Scientist: What are the sequences?

Colleague: The target is the transcriptional repressor LexA from Eubacteriales: MSSIGNKIVFSRNLRALMEARGKDRKQVCKDLGFKYTTFTDWYNGNKYPRIDKIEMLADYFGVLKSDLIEDKTELPSNAILYNSSHKAPIIGSIPAGYPVLAFEDIEGYADIPYSDEENCFFLRVNGESMKNAGIHTGDLVLIRRQKCADDGQVVAARVNGDEATLKRYKRQGNSVLLLPENPDFEPRIVPVSDFENGDAEIIGIALEVRHTL

The starting binder is a nanobody: DVQLVESGGGLVQAGGSLRVSCAASGRTRSIVLMGWFRQAPGKEREFVAAIRLYNDKTYYADSVKGRFTISRDSAKNTVYLQMNSLKPEDTAVYYCAASNLLFVDDPSDEDKYNYWGQGTQVTVSS

Structure prediction before any mutation:
Amino acid sequence: MSSIGNKIVFSRNLRALMEARGKDRKQVCKDLGFKYTTFTDWYNGNKYPRIDKIEMLADYFGVLKSDLIEDKTELPSNAILYNSSHKAPIIGSIPAGYPVLAFEDIEGYADIPYSDEENCFFLRVNGESMKNAGIHTGDLVLIRRQKCADDGQVVAARVNGDEATLKRYKRQGNSVLLLPENPDFEPRIVPVSDFENGDAEIIGIALEVRHTL
Amino acid sequence: DVQLVESGGGLVQAGGSLRVSCAASGRTRSIVLMGWFRQAPGKEREFVAAIRLYNDKTYYADSVKGRFTISRDSAKNTVYLQMNSLKPEDTAVYYCAASNLLFVDDPSDEDKYNYWGQGTQVTVSS
Repeated sequence: MSSIGNKIVFSRNLRALMEARGKDRKQVCKDLGFKYTTFTDWYNGNKYPRIDKIEMLADYFGVLKSDLIEDKTELPSNAILYNSSHKAPIIGSIPAGYPVLAFEDIEGYADIPYSDEENCFFLRVNGESMKNAGIHTGDLVLIRRQKCADDGQVVAARVNGDEATLKRYKRQGNSVLLLPENPDFEPRIVPVSDFENGDAEIIGIALEVRHTL
Repeated sequence: DVQLVESGGGLVQAGGSLRVSCAASGRTRSIVLMGWFRQAPGKEREFVAAIRLYNDKTYYADSVKGRFTISRDSAKNTVYLQMNSLKPEDTAVYYCAASNLLFVDDPSDEDKYNYWGQGTQVTVSS
């Protein structure tokens, strides 16, 4: 149910933001031109500010109006509070020929259980080369950026400037085997020197597959 | 392509506040990082602040921490820089910048930004 217009909720959110930003009431009033007594009524939950003042405060703290006006603690008594998760972008491919990963469009974002989201992205699978690993067309595969892999890991790899693909990684002497998980597809044998000179590249390792039913 | 348009610049007295805005248009779905840089006369362009659009993580230059706040409104494709406690040293042209690179380890590296606005003048008088 809505908590919009609740002066106690507003006061709580305002105090939390001020504490997080290290701002006291005098400083906020000076910065925004509010009368101290008026602001103190908002701070103590005695009054609710007009929407234009809420917008000024949201802009000042760098938050959404909803972060000030909504009660984010309305949960059933038996609920387990889950922390807001980190997010990573969903992309359809890693195009051929790019020395720096760029993409034409983001399909969306999905939650990840890892705090290093700047190193993560989801690749939308298009093809069946990893079918026997349970990876099918339309699946999302979470990739963590990494230039090296261990034997048995599934990697996103690029060879000879081609579009990146998912393969099982295996080091064998001076060669890397990039193995499909589908007998209809051919393995690639790549000299280690190709990774050293940039003709081949591990973009990252696959951490999980998500399949929508 | 992406076009960035800054607004909200102007003249303000020292100690005052000003908000600059950057509206993005075009192929904005490819943008993952937006930021602000500034250039004072006779100086090199320097990083001010950035926001990563998919997780709202923010980054600030040391000279503006605690005084400036970057934020965004995803419904309007707009990024804001709220500048408080302004000093004469903050006088500069403020540029909006954006990146479509998947991995940007250092958001202060201007070479990682491939879209740039025309800039808006901010002047802080003593």

Scientist: Where do they meet?

Colleague: Mainly along the target's loop from Val100 to Ile106, and around its Glu117, Glu118 and Arg145. Numbering runs sequentially along each chain, with no antibody scheme, and both chains have a Phe103 and an Asp105. All the structures and binding effects here are computed, not measured.

Scientist: With S30Q in CDR1, would the binder hold on more firmly?

Colleague: No, less firmly, the prediction says. Ser30 only grazes the target from Phe103 to Ile106, and the glutamine variant cannot be placed with confidence. A longer side chain may not fit beside that loop.

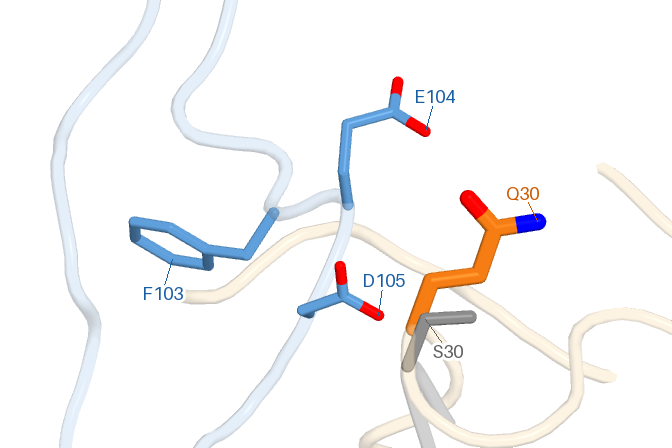
S30Q near target Phe103, Glu104 and Asp105, with the old side chain gray, the new one orange and the target blue. Here and below, any dashes link polar atoms that lie close in one sampled model; the text counts only contacts that most of the models share.

Scientist: Should I worry about N100P in CDR3?

Colleague: Yes, binding is predicted to worsen. Asn100 lightly touches target Ala102 and Phe103, and with proline no reliable pose emerges. Proline restricts the backbone and lacks an amide hydrogen, either of which could disturb CDR3's fit.

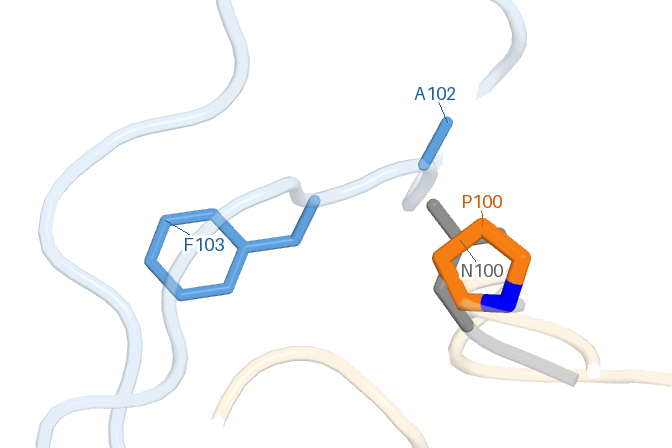
N100P beside target Ala102 and Phe103.

Scientist: How would you categorise R52E in CDR2?

Colleague: As affinity-reducing, in the model. Arg52 rests against target Glu118, whereas the variant has no dependable placement. Putting a negative charge beside that glutamate probably causes repulsion.

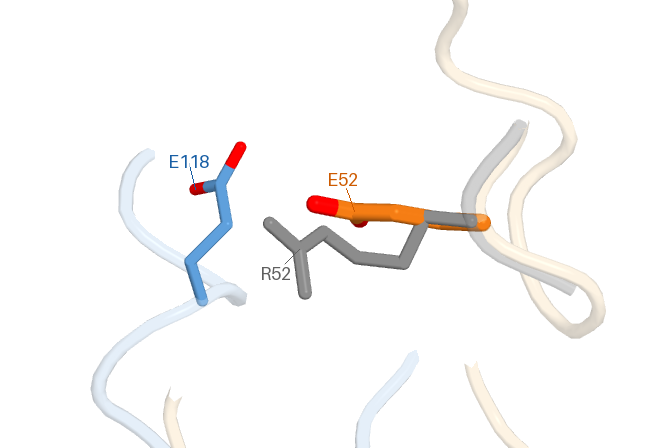
R52E, laid onto the earlier design's pose, with target Glu118.

Scientist: Would the binder's F103D mutation tighten its grip?

Colleague: No, a looser grip is expected. This CDR3 ring nestles among target Leu101, Glu118, Asn119, Phe121 and Arg145. With aspartate the pose becomes uncertain, plausibly because a small charged group cannot replace such broad packing.

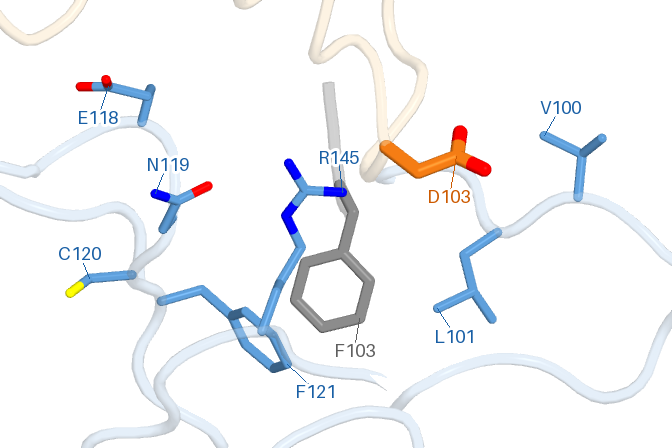
F103D among target Val100, Leu101, Glu118, Asn119, Phe121 and Arg145.

Scientist: Is R29V in CDR1 a risk to binding?

Colleague: Yes, predicted binding weakens. Arg29 forms a salt bridge with target Asp105 and a hydrogen bond to the backbone of target Ile106. Valine's side chain can do neither, which may be why no convincing complex emerges.

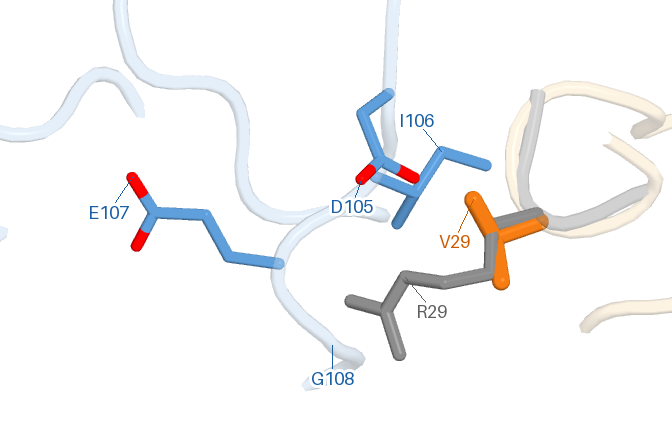
R29V, laid onto the earlier design's pose, with target Asp105 through Gly108.

Scientist: Where does I31G, also in CDR1, fall: enhancing, reducing or neutral?

Colleague: It reduces computed affinity. Ile31 only brushes target Ile106 and Tyr109, so its contacts hardly explain why the variant's pose is uncertain. Glycine may make the loop too flexible. The starting sequence remains the working design.

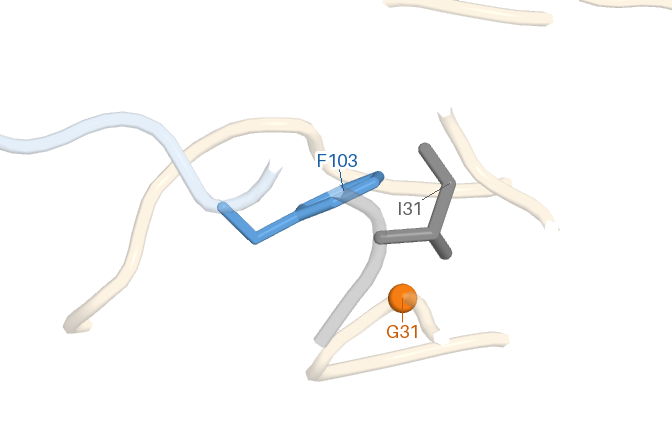
I31G near target Phe103.

Scientist: Would L102Y in CDR3 give a firmer hold?

Colleague: Yes, firmer in the model, and it becomes the working design. Leu102 lies against target Leu101, Phe103 and Phe121, and shares a backbone hydrogen bond with that Leu101. Tyrosine keeps all this and also reaches target Ile91 and Ala102, probably filling the hydrophobic patch better.

Elsewhere, binder Asn100 gains a hydrogen bond to the backbone of target Phe103, and the binder's Phe103 trades target Leu101 for Ile203. There are apparent costs at target Glu118, which loses its salt bridge to binder Lys57 and its hydrogen bond to binder Tyr59, and now has the binder's like-charged Asp105 nearby.

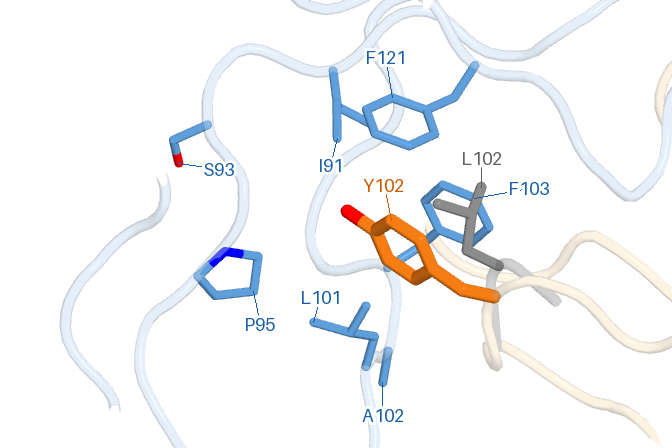
L102Y with target Ile91, Leu101, Ala102, Phe103 and Phe121.

Scientist: Should I be concerned about following that with Y102M?

Colleague: No, it is predicted to enhance binding, and methionine is carried forward. It keeps the backbone bond and the packing against target Leu101, Ala102, Phe103 and Phe121, while exchanging target Ile91 for Pro95. A flexible nonpolar chain may conform to the patch better than a rigid ring or branched leucine.

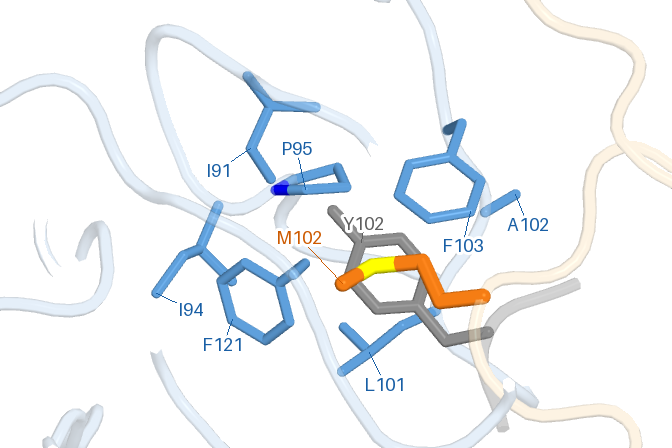
Y102M with target Ile91, Pro95, Leu101, Ala102, Phe103 and Phe121.

Scientist: What category does Y54Q in CDR2 belong in?

Colleague: Affinity-enhancing, by prediction, so it joins the working design. Tyr54 leans on target Lys87, Tyr109 and Glu117. Glutamine still rests against Tyr109 and Glu117, and hydrogen-bonds to the backbones of Lys87 and Glu117, suggesting that this spot rewards a well-placed amide. Binder Asn55 also gains a hydrogen bond to target Glu118, and binder Arg29 pairs its backbone with that of target Ile106.

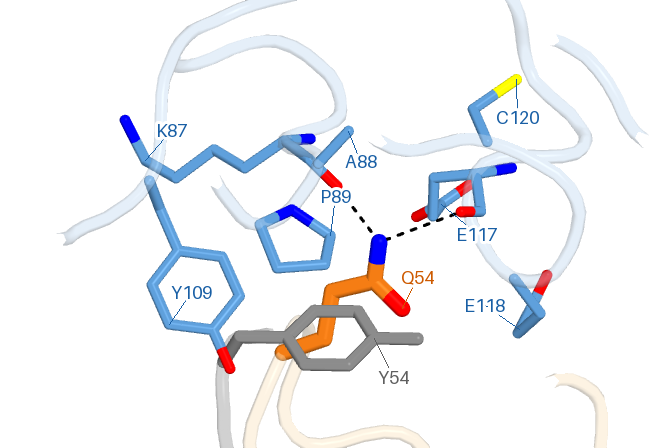
Y54Q with target Lys87, Tyr109, Glu117 and Glu118.

Scientist: With D105H in its CDR3, would the binder hold more tightly?

Colleague: No, less tightly, as modelled. Binder Asp105 forms a salt bridge with target Arg145. Histidine instead contacts target Glu118 and hydrogen-bonds to target Asn119, while binder Asn55 loses its bond to Glu118. The new contacts apparently don't repay those losses.

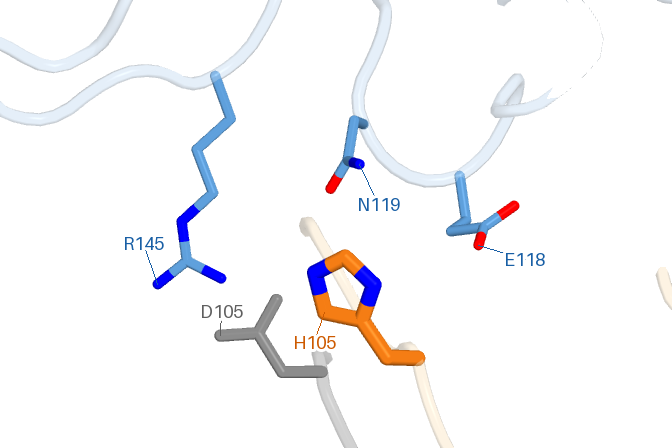
D105H with target Glu118, Asn119 and Arg145.

Scientist: Is D105S there cause for worry?

Colleague: Yes, binding is expected to suffer. Serine gives up the salt bridge and merely skims target Glu118, so a small polar group seems no substitute for the charge. Binder Gln54, Asn55 and Phe103 also lose interactions with target Glu117, Glu118 and Leu101, respectively.

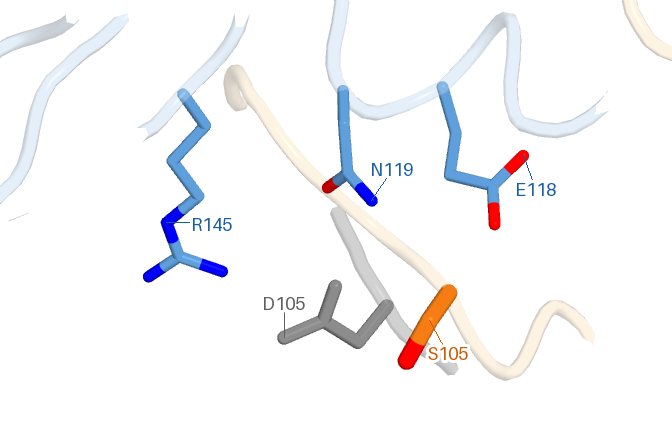
D105S beside target Glu118, Asn119 and Arg145.

Scientist: How would you class S30A in CDR1?

Colleague: As about neutral for predicted affinity, so serine stays. In the working design Ser30 sits against target Glu104, and alanine touches both that and target Phe103. Taken with S30Q, this suggests that small size matters more than the hydroxyl.

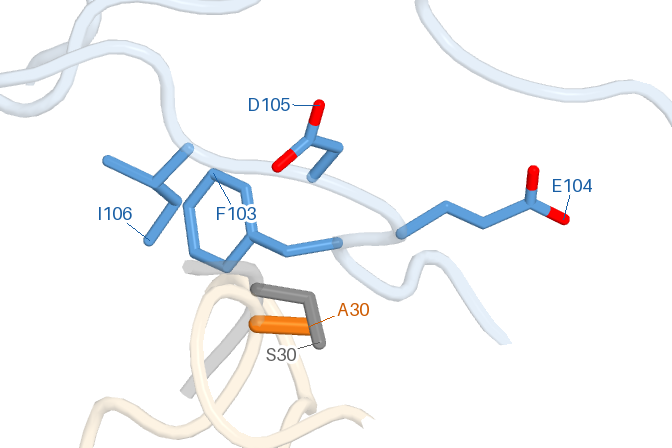
S30A with target Phe103 through Ile106.

Scientist: Would Q54F in CDR2 strengthen the hold?

Colleague: No, the computed hold is weaker. Phenylalanine lies against target Pro89, Tyr109, Glu117 and Glu118, but cannot make glutamine's hydrogen bonds to the target backbone. Binder Asn55 also loses its bond to Glu118. Both aromatic residues trail glutamine, so those polar links probably outweigh ring packing.

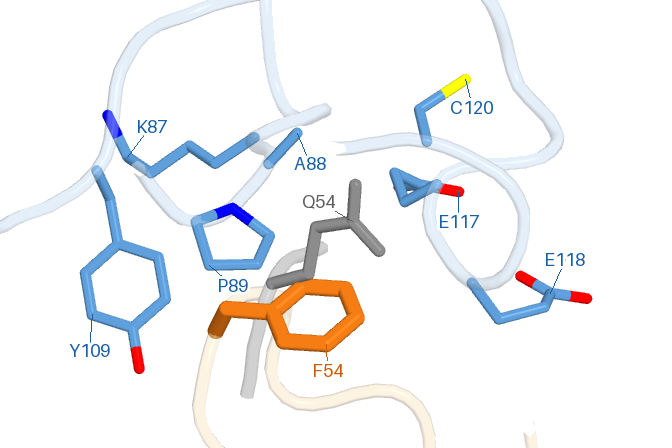
Q54F with target Lys87, Pro89, Tyr109, Glu117 and Glu118.

Scientist: Might the binder's D105L mutation harm binding?

Colleague: Yes, that is the prediction. Leucine forfeits the salt bridge and makes only glancing contact with target Glu118, Asn119 and Arg145. Binder Gln54 loses its packing against target Glu117, and binder Asn55 its bond to target Glu118. Histidine, serine and leucine all lack the negative charge, the likeliest common cause.

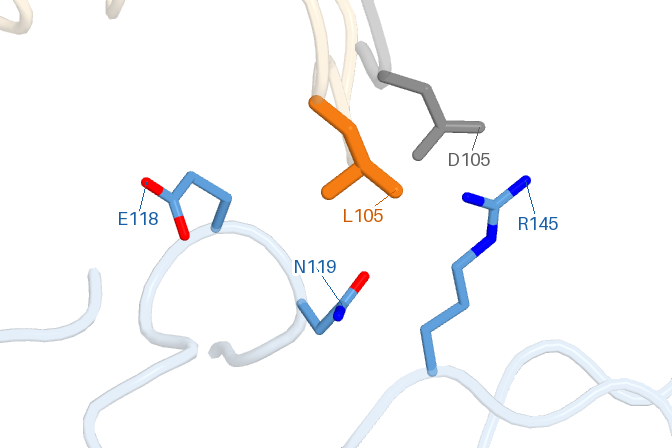
D105L near target Glu118, Asn119 and Arg145.

Scientist: Is R27K in CDR1 enhancing, reducing or neutral?

Colleague: Roughly neutral in the model, so arginine stays. In the working design Arg27 scarcely reaches target Glu104, and lysine makes no lasting contact. There seems little to lose at this edge.

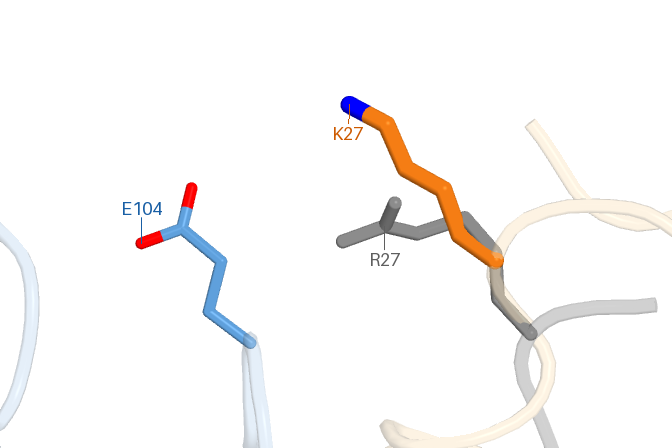
R27K near target Glu104.

Scientist: Which design comes out best overall?

Colleague: The one carrying Y54Q and L102M, which is predicted to bind far better than the start: DVQLVESGGGLVQAGGSLRVSCAASGRTRSIVLMGWFRQAPGKEREFVAAIRLQNDKTYYADSVKGRFTISRDSAKNTVYLQMNSLKPEDTAVYYCAASNLMFVDDPSDEDKYNYWGQGTQVTVSS

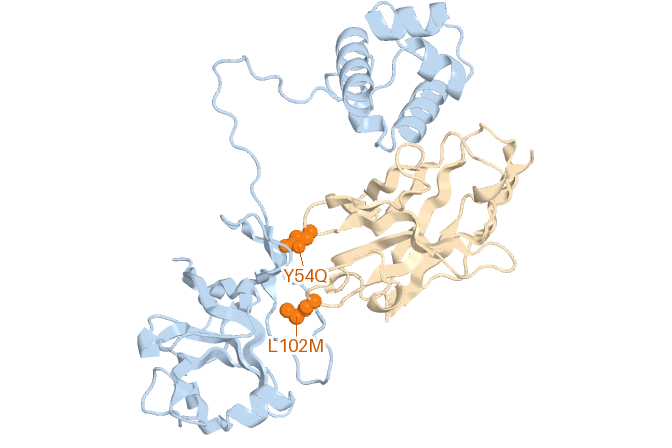
The final complex, with the target pale blue, the binder pale orange and the side chains changed by Y54Q and L102M as orange spheres.

Scientist: So what does this target want from a binder?

Colleague: The predictions favor a CDR3 that pairs its backbone with the target's loop, binder Asn100 with target Phe103 and binder Met102 with target Leu101. They favor hydrophobic side chains around target Phe121: methionine ahead of tyrosine and leucine at binder position 102, and phenylalanine kept at 103.

Around that core they favor complementary charges, with binder Arg29 facing target Asp105, binder Arg52 facing target Glu118, and binder Asp105 facing target Arg145. In CDR2, the amides of Gln54 and Asn55 supply hydrogen bonds around target Glu117.

On the binder, the predictions argue against removing or reversing those charges, an aromatic ring at 54, aspartate at 103, proline at 100 and glycine at 31. Position 30 appears best kept small, while 27 accepts either arginine or lysine.